Tuning a nanobody against a family 2 glycosyl transferase

An arginine sits on a helix of this family 2 glycosyl transferase from Phyllobacteriaceae, offering a binder both a positive charge and a long hydrocarbon stem. Nearby lie several leucines and loops bearing aspartates. Here we compare variants of a 122-residue nanobody directed at that surface. Every structure is modelled, and every effect on binding is a computed judgment of the interface, not a measurement.

Target sequence: MELSVIVPSWGLTALLRSCLLQLEHALARTQLGKTCVVVVVDNGTAIPYLADDLAPPHVRIVRLDLRHSFSAACNRGARELAAARYLFLNNDVLLHPDALVEMLEIFRDHKVGICGTRLVLPDDTIQHCGVRFDAGERGPYHQDHGRRSAIVSRATTFPQAVTAAAMMIDHAAFNALNGFDETFPFGYEDVDLCLRARQLGIRIACGQRRDSLHLESTSDRRPDRHKASRKLFFERWRGRYTIDGDESG

Starting nanobody: QVQLVESGGGMVQPGGSLRLSCAASGFTLRESFMSWVRRAPGKGPEWVSTIIPEWNKAYYADSVKGRFTISRDNAKNTLYLQMNSLKPEDTALYYCARSLIFTLKDPEYDHWGQGTQVTVSS

Predicted structure:
Amino acid sequence: MELSVIVPSWGLTALLRSCLLQLEHALARTQLGKTCVVVVVDNGTAIPYLADDLAPPHVRIVRLDLRHSFSAACNRGARELAAARYLFLNNDVLLHPDALVEMLEIFRDHKVGICGTRLVLPDDTIQHCGVRFDAGERGPYHQDHGRRSAIVSRATTFPQAVTAAAMMIDHAAFNALNGFDETFPFGYEDVDLCLRARQLGIRIACGQRRDSLHLESTSDRRPDRHKASRKLFFERWRGRYTIDGDESG
Amino acid sequence: QVQLVESGGGMVQPGGSLRLSCAASGFTLRESFMSWVRRAPGKGPEWVSTIIPEWNKAYYADSVKGRFTISRDNAKNTLYLQMNSLKPEDTALYYCARSLIFTLKDPEYDHWGQGTQVTVSS
Repeated sequence: MELSVIVPSWGLTALLRSCLLQLEHALARTQLGKTCVVVVVDNGTAIPYLADDLAPPHVRIVRLDLRHSFSAACNRGARELAAARYLFLNNDVLLHPDALVEMLEIFRDHKVGICGTRLVLPDDTIQHCGVRFDAGERGPYHQDHGRRSAIVSRATTFPQAVTAAAMMIDHAAFNALNGFDETFPFGYEDVDLCLRARQLGIRIACGQRRDSLHLESTSDRRPDRHKASRKLFFERWRGRYTIDGDESG
Repeated sequence: QVQLVESGGGMVQPGGSLRLSCAASGFTLRESFMSWVRRAPGKGPEWVSTIIPEWNKAYYADSVKGRFTISRDNAKNTLYLQMNSLKPEDTALYYCARSLIFTLKDPEYDHWGQGTQVTVSS
């Protein structure tokens, strides 16, 4: 396997179907063919996903007995099949058809172990195009969040972190990092992974050439879980990352 | 071969309603981003609405929000635009288009219909 795409999912089948349709278009442009697999991790949905209800029908489904953390679901999906690269993809991301070709080109043309892609909101403003770090209480934040995507440079960037909403990672990098840290209940696990990668000298890139849509659809969120993850993140990383944000105080 | 044929246009008084249809052939409509685009006299194309593949989630230009509804009938492979509370400024040639990429304000369309005229006047 050259690529395993891991889609942790809880919620509407229709949302997941839209994600998988765009993923199929993006995969077709890679010309990986049968060397690619899509693993849907059914994260404890009340009505299980059925392969016949998903498009394309060749999706593998791994069902968890109850809802687990994002980290646990992603790691379980990665263990389903070994591949040269993994793509972690949220069920509310609609990939641009060229997004995967761009990420694969970046791995080929640059010495990186992790690669993200630009994500935009339905109003064509940037949601994610890399993570930067401020000195103050904000810490990590999405660069250029809220700016019109069309006016922001399309050149590849090399941020300290990228979101796991759409993140490609080499097998060697993922193994060296021992995957996502499952002690994060919700959120920050992607920034944590990227900072651990940087400590090992693994470079991170973000493709900017095309806009992929992040719907940010409502899922069952718990604010207590996000607060716990934020606390864990700052206990571990405060003072231990490079300040590269625009915030001056 | 991809074809899009619009129909249902006509003349209507302000406050009236029309339903536009777009018959699609040569592809499965539910598997594509489908849009309505309009061109008023002396103006360039204006994006009206887009429906995303596989579900009925849709997005609208601010000028038509709450008045227009995009929908599709997968069995008939047909796209619709229900237009209510029509205003003189809605007067335009309305096109059905298949979007190449998903961006709401500067999409690349790879196929267009020939359009259907909507005229709103007393």

Residues are numbered sequentially along each chain, without an antibody scheme. All three binding loops take part at the start. In CDR1, Phe33 rests against target Gln22 and Leu94. In CDR2, Glu54 forms a salt bridge with that arginine, Arg17, while CDR3 reaches target His96, Pro122, Asp124 and Leu213. Each step mutates the parent sequence, meaning the best nanobody so far.

Step 1. Does p.Leu104Pro leave the nanobody binding better or worse than the parent sequence?

Result: Better, by prediction, and the mutation is kept. In CDR3, Leu104 lies against target Pro122 and makes a backbone hydrogen bond to target Asp124. Proline gives up both and rests on Asp124 instead. Binder Glu54 and Trp55 also gain contact with target Ser18 and Leu12, respectively. Proline's rigid ring may favor a loop shape that seats the nanobody better.

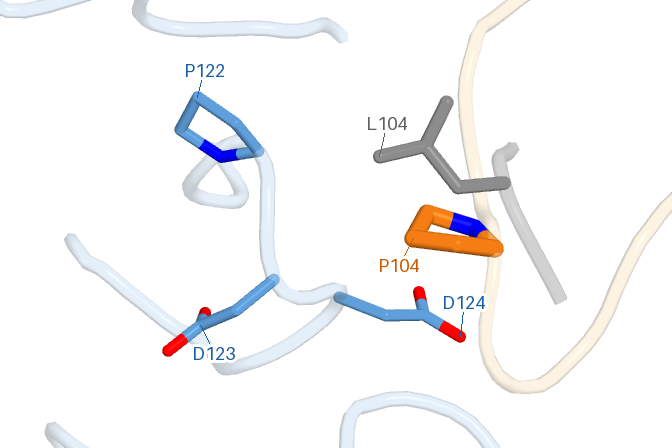
The p.Leu104Pro mutation, with the old side chain gray, the new one orange and target Pro122, Asp123 and Asp124 blue. Dashes in these pictures mark polar contacts in a single prediction; the text goes by what most predictions agree on, which may be fewer bonds.

Step 2. Does p.Glu54Asp/p.Ile101Arg enhance binding?

Result: No, predicted binding falls sharply, and the parent sequence stays. Glu54 touches target Arg17 and Ser18, and Ile101 in CDR3 lies against target His96. Aspartate shortens the acid's reach, and arginine puts a charge in place of a hydrophobic contact. Either could hurt, but the variant cannot be placed reliably on the target.

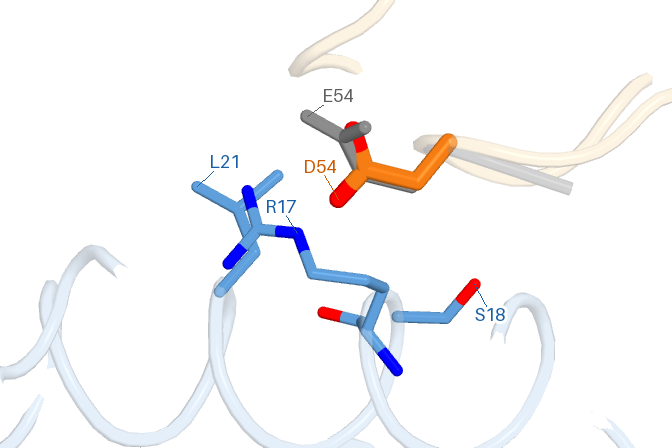
The p.Glu54Asp mutation beside target Arg17, Ser18 and Leu21, with the variant overlaid on the parent's pose.

Step 3. Will the target be bound less tightly after p.Tyr59Val/p.Phe102Met?

Result: Yes, far less tightly in the model, so neither is kept. Both aromatic rings touch target Pro122, with Tyr59 in CDR2 also reaching target Leu215 and Phe102 in CDR3 reaching target Leu213. Valine and methionine may cover this nonpolar patch poorly, though no dependable structure shows it.

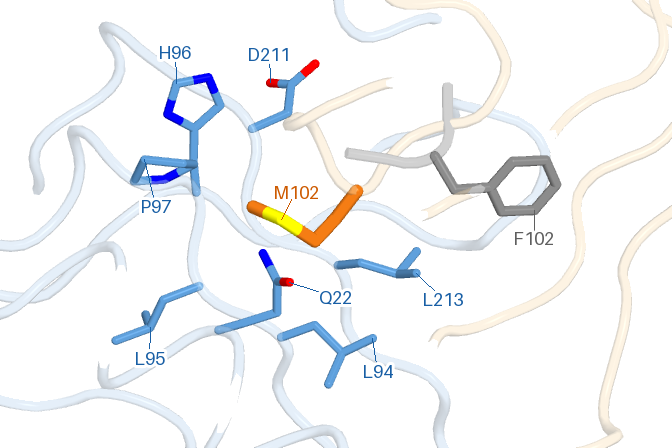
The p.Phe102Met mutation among target residues including Leu94, His96 and Leu213.

Step 4. Is binding better or worse with p.Pro104Ile?

Result: Worse, as computed, so proline stays. Isoleucine keeps the contact with target Asp124 and adds Pro122, but binder Glu54 loses target Ser18. Leucine and isoleucine both trail proline, suggesting that hydrophobic bulk alone does not help here.

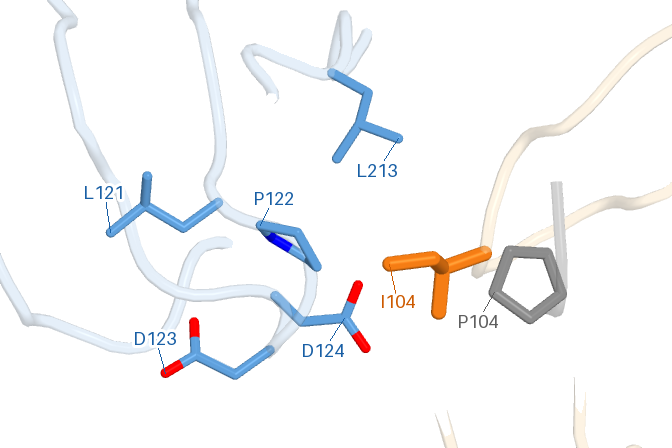
The p.Pro104Ile mutation near target Pro122, Asp123 and Asp124, with the parent overlaid on the new pose.

Step 5. Does p.Ile52Gln/p.Lys105His strengthen binding?

Result: No, it is predicted to weaken binding greatly and is dropped. Ile52 in CDR2 only grazes target Ser18, Leu94 and Leu215. Lys105 in CDR3 lies against target Asp124 and hydrogen-bonds to it through the backbone. The variant has no trustworthy placement, so its contacts cannot explain the loss.

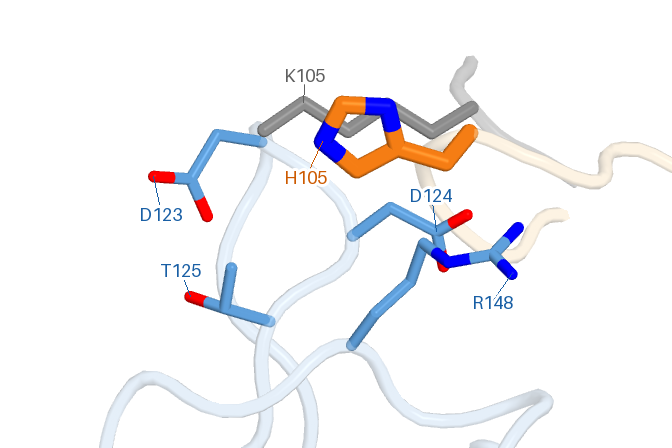
The p.Lys105His mutation near target Asp124 and Arg148, with the variant overlaid on the parent's pose.

Step 6. Will p.Glu54Tyr/p.Asn56Gly loosen the hold on the target?

Result: No, the modelled hold is tighter, and both mutations carry forward. Tyr54 gives up the salt bridge and the touch on target Ser18, lying against Arg17 and Leu21 instead. Binder Trp55 loses target Leu12 but gains a backbone hydrogen bond to Ser18, and binder Arg30 no longer sits near the like charge of Arg17. Nonpolar packing may suit this helix better than charge pairing. Position 56 makes no lasting contact either way, but glycine could help CDR2 turn, so the credit cannot be divided.

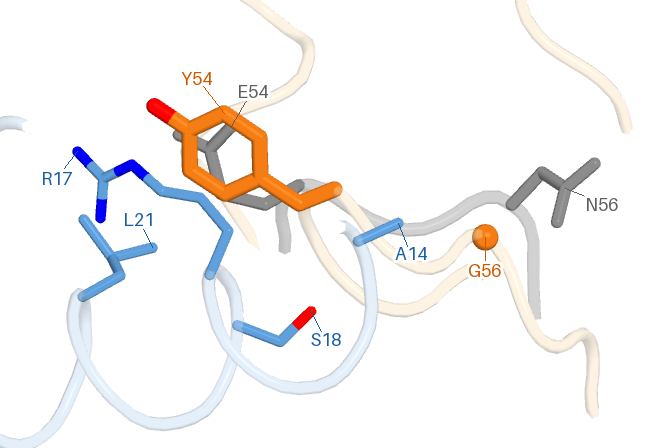
The p.Glu54Tyr/p.Asn56Gly mutations with target Ala14, Arg17, Ser18 and Leu21.

Step 7. With p.Tyr54Met/p.Thr103Lys, does the nanobody grip the target better or worse than the parent sequence does?

Result: Better, the prediction says, and this becomes the parent sequence. Flexible Met54 keeps target Arg17 and Leu21 and adds Ser18. In CDR3, Thr103 only brushes target Asp124, whereas Lys103 forms a salt bridge with target Asp211, despite the positive target Arg154 nearby. Binder Glu31 also meets target Leu21, and binder Glu108 hydrogen-bonds to target His96. Either mutation could account for the gain.

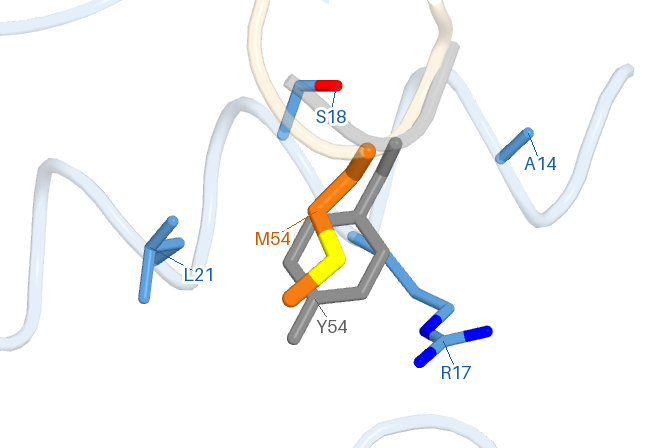
The p.Tyr54Met mutation with target Ala14, Arg17, Ser18 and Leu21.

Step 8. Does p.Phe33Leu improve binding?

Result: No, it reduces predicted binding, and phenylalanine stays. The ring lies against target Gln22 and Leu94, while leucine scarcely reaches Gln22. Binder Met54 also loses target Ser18. Leucine is hydrophobic too, but seems too small to span this space.

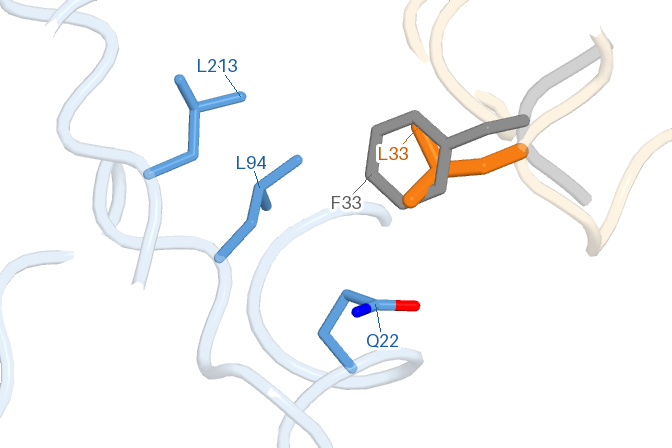
The p.Phe33Leu mutation with target Gln22, Leu94 and Leu213.

Step 9. Will the target be held less tightly after p.Pro104Arg?

Result: No, it is expected to be held more tightly, and arginine joins the parent sequence. Where proline touches only target Asp124, Arg104 lies along Asp123 and Asp124, hydrogen-bonds to the backbone of target Pro122 and restores the backbone bond to Asp124. Binder Glu108 settles against target His96, while binder Lys105 loses its packing against Asp124. A long, positive hydrogen-bond donor plausibly suits this acidic loop.

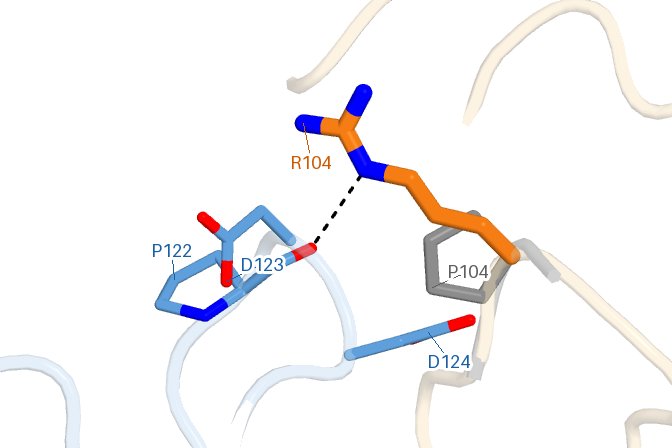
The p.Pro104Arg mutation with target Pro122, Asp123 and Asp124.

Step 10. Does the nanobody bind better or worse with p.Met54Leu/p.Arg104Met?

Result: Far worse in the model, so the parent sequence stands. Leu54 keeps target Arg17 and Leu21 but loses Ser18. Met104 touches target Pro122 and Asp123 and retains the backbone bond to Asp124, yet lacks arginine's charge and its hydrogen bond to Pro122. Binder Glu108 also lets go of target His96. This step alone cannot apportion the loss.

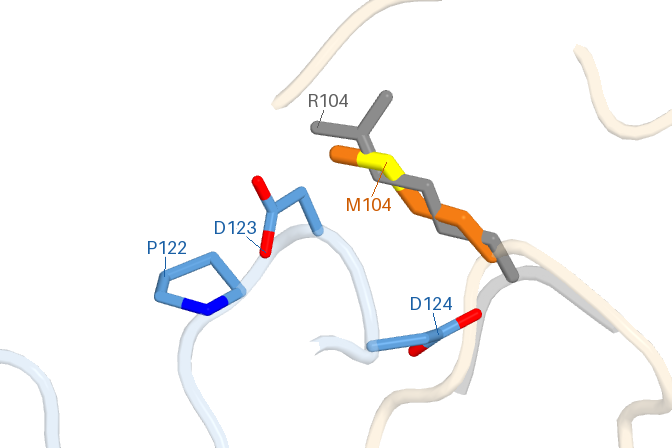
The p.Arg104Met mutation with target Pro122, Asp123 and Asp124.

Step 11. Does p.Phe33Leu/p.Met54Gln enhance binding?

Result: No, computed binding drops steeply, and neither is kept. Leu33 again only skims target Gln22. Gln54 leaves target Arg17 and Leu21 for Ala14 and Leu15, hydrogen-bonding to Ser18 and the Ala14 backbone. The nanobody shifts: its Glu31 gains a salt bridge to Arg17, but its Pro53 loses Ser18 and Leu21. The drop exceeds that of p.Phe33Leu alone, so glutamine probably adds harm despite the new polar contacts.

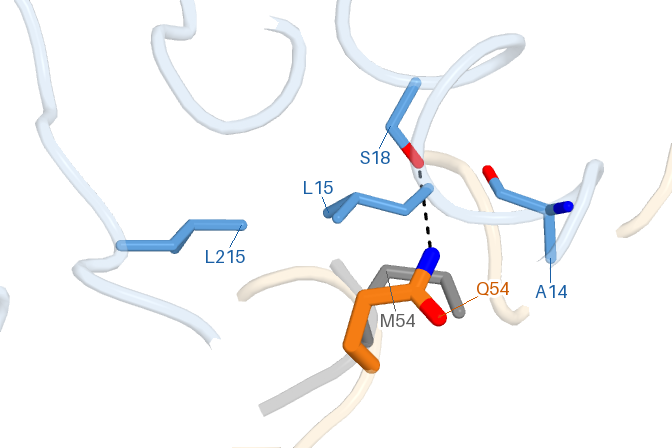
The p.Met54Gln mutation near target Ala14, Leu15 and Ser18, with the parent overlaid on the new pose.

Step 12. Will binding be weaker after p.Phe33Gln/p.Arg104His?

Result: Yes, much weaker by prediction, and the pair is set aside. It removes both the ring against target Gln22 and Leu94 and the arginine along target Asp123 and Asp124. Histidine is shorter and mostly uncharged, which may contribute, but the model finds no convincing arrangement to inspect.

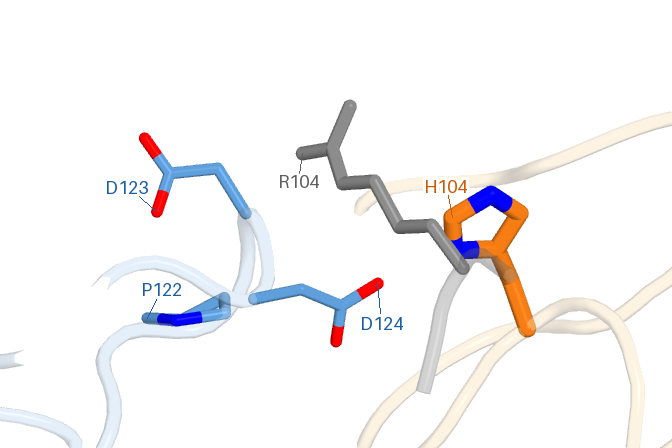
The p.Arg104His mutation with target Pro122, Asp123 and Asp124.

Step 13. Does p.Met54Leu alone leave the nanobody binding better or worse?

Result: Neither; predicted binding is about equal, and methionine stays. Leucine covers the same target residues, Arg17, Ser18 and Leu21, although binder Pro53 loses Leu21 and binder Leu100 loses a backbone hydrogen bond to target Gln22. This points to p.Arg104Met as the main cause of the loss in step 10.

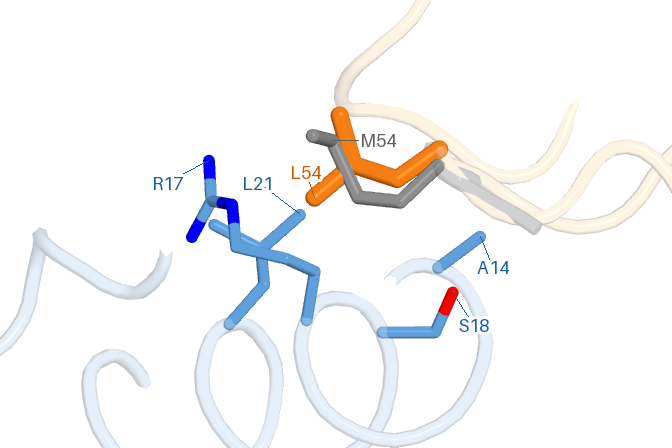
The p.Met54Leu mutation with target Ala14, Arg17, Ser18 and Leu21.

Step 14. Does p.Phe33Gln/p.Lys103Gln tighten binding?

Result: No, modelled binding is far weaker, and the parent sequence is retained. Gln33 loses target Leu94 and only grazes Gln22 and Leu213. Gln103 forfeits the salt bridge to target Asp211 and finds no stable partner. The nanobody moves, with its Glu31 pairing with target Arg17 as its Met54 loses that residue. Both mutations may contribute.

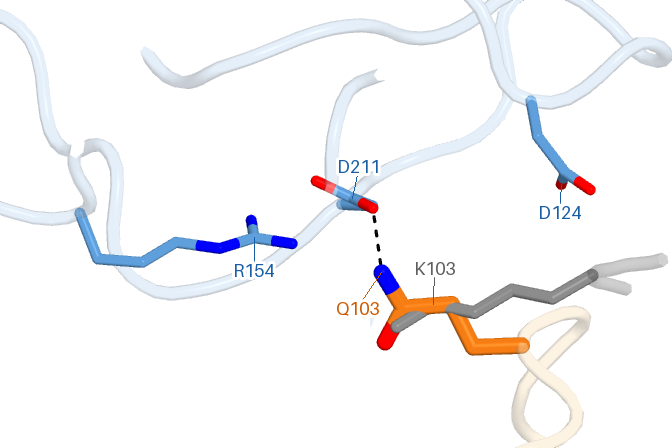
The p.Lys103Gln mutation with target Asp124, Arg154 and Asp211.

The best design is the one from step 9, carrying p.Glu54Met/p.Asn56Gly/p.Thr103Lys/p.Leu104Arg. It is predicted to bind far better than the start, with a confidently modelled interface.

Final nanobody: QVQLVESGGGMVQPGGSLRLSCAASGFTLRESFMSWVRRAPGKGPEWVSTIIPMWGKAYYADSVKGRFTISRDNAKNTLYLQMNSLKPEDTALYYCARSLIFKRKDPEYDHWGQGTQVTVSS

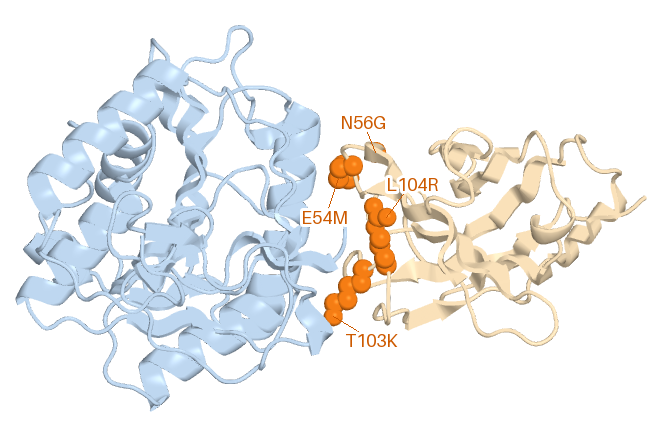
The final complex, with the target pale blue, the nanobody pale orange and side chains that differ from the start as orange spheres.

What does this target want from a binder? Along its helix, the predictions favor a nonpolar side chain at binder position 54, methionine or leucine, against target Arg17 and Leu21, with binder Pro53 and Trp55 packing alongside. A salt bridge to Arg17 appears unnecessary. They also favor phenylalanine at binder position 33, reaching target Gln22 and Leu94.

At the target's acidic loops, the predictions favor long, positive side chains in CDR3: arginine at 104 and, less certainly, lysine at 103. That lysine, like binder Ile52, Gly56, Tyr59, Ile101, Phe102 and Lys105, is tested only in paired mutations, so keeping these residues is prudent although their separate contributions are unknown. The predictions argue against shrinking Phe33, replacing Arg104 with a purely hydrophobic side chain and, probably, putting glutamine at position 54.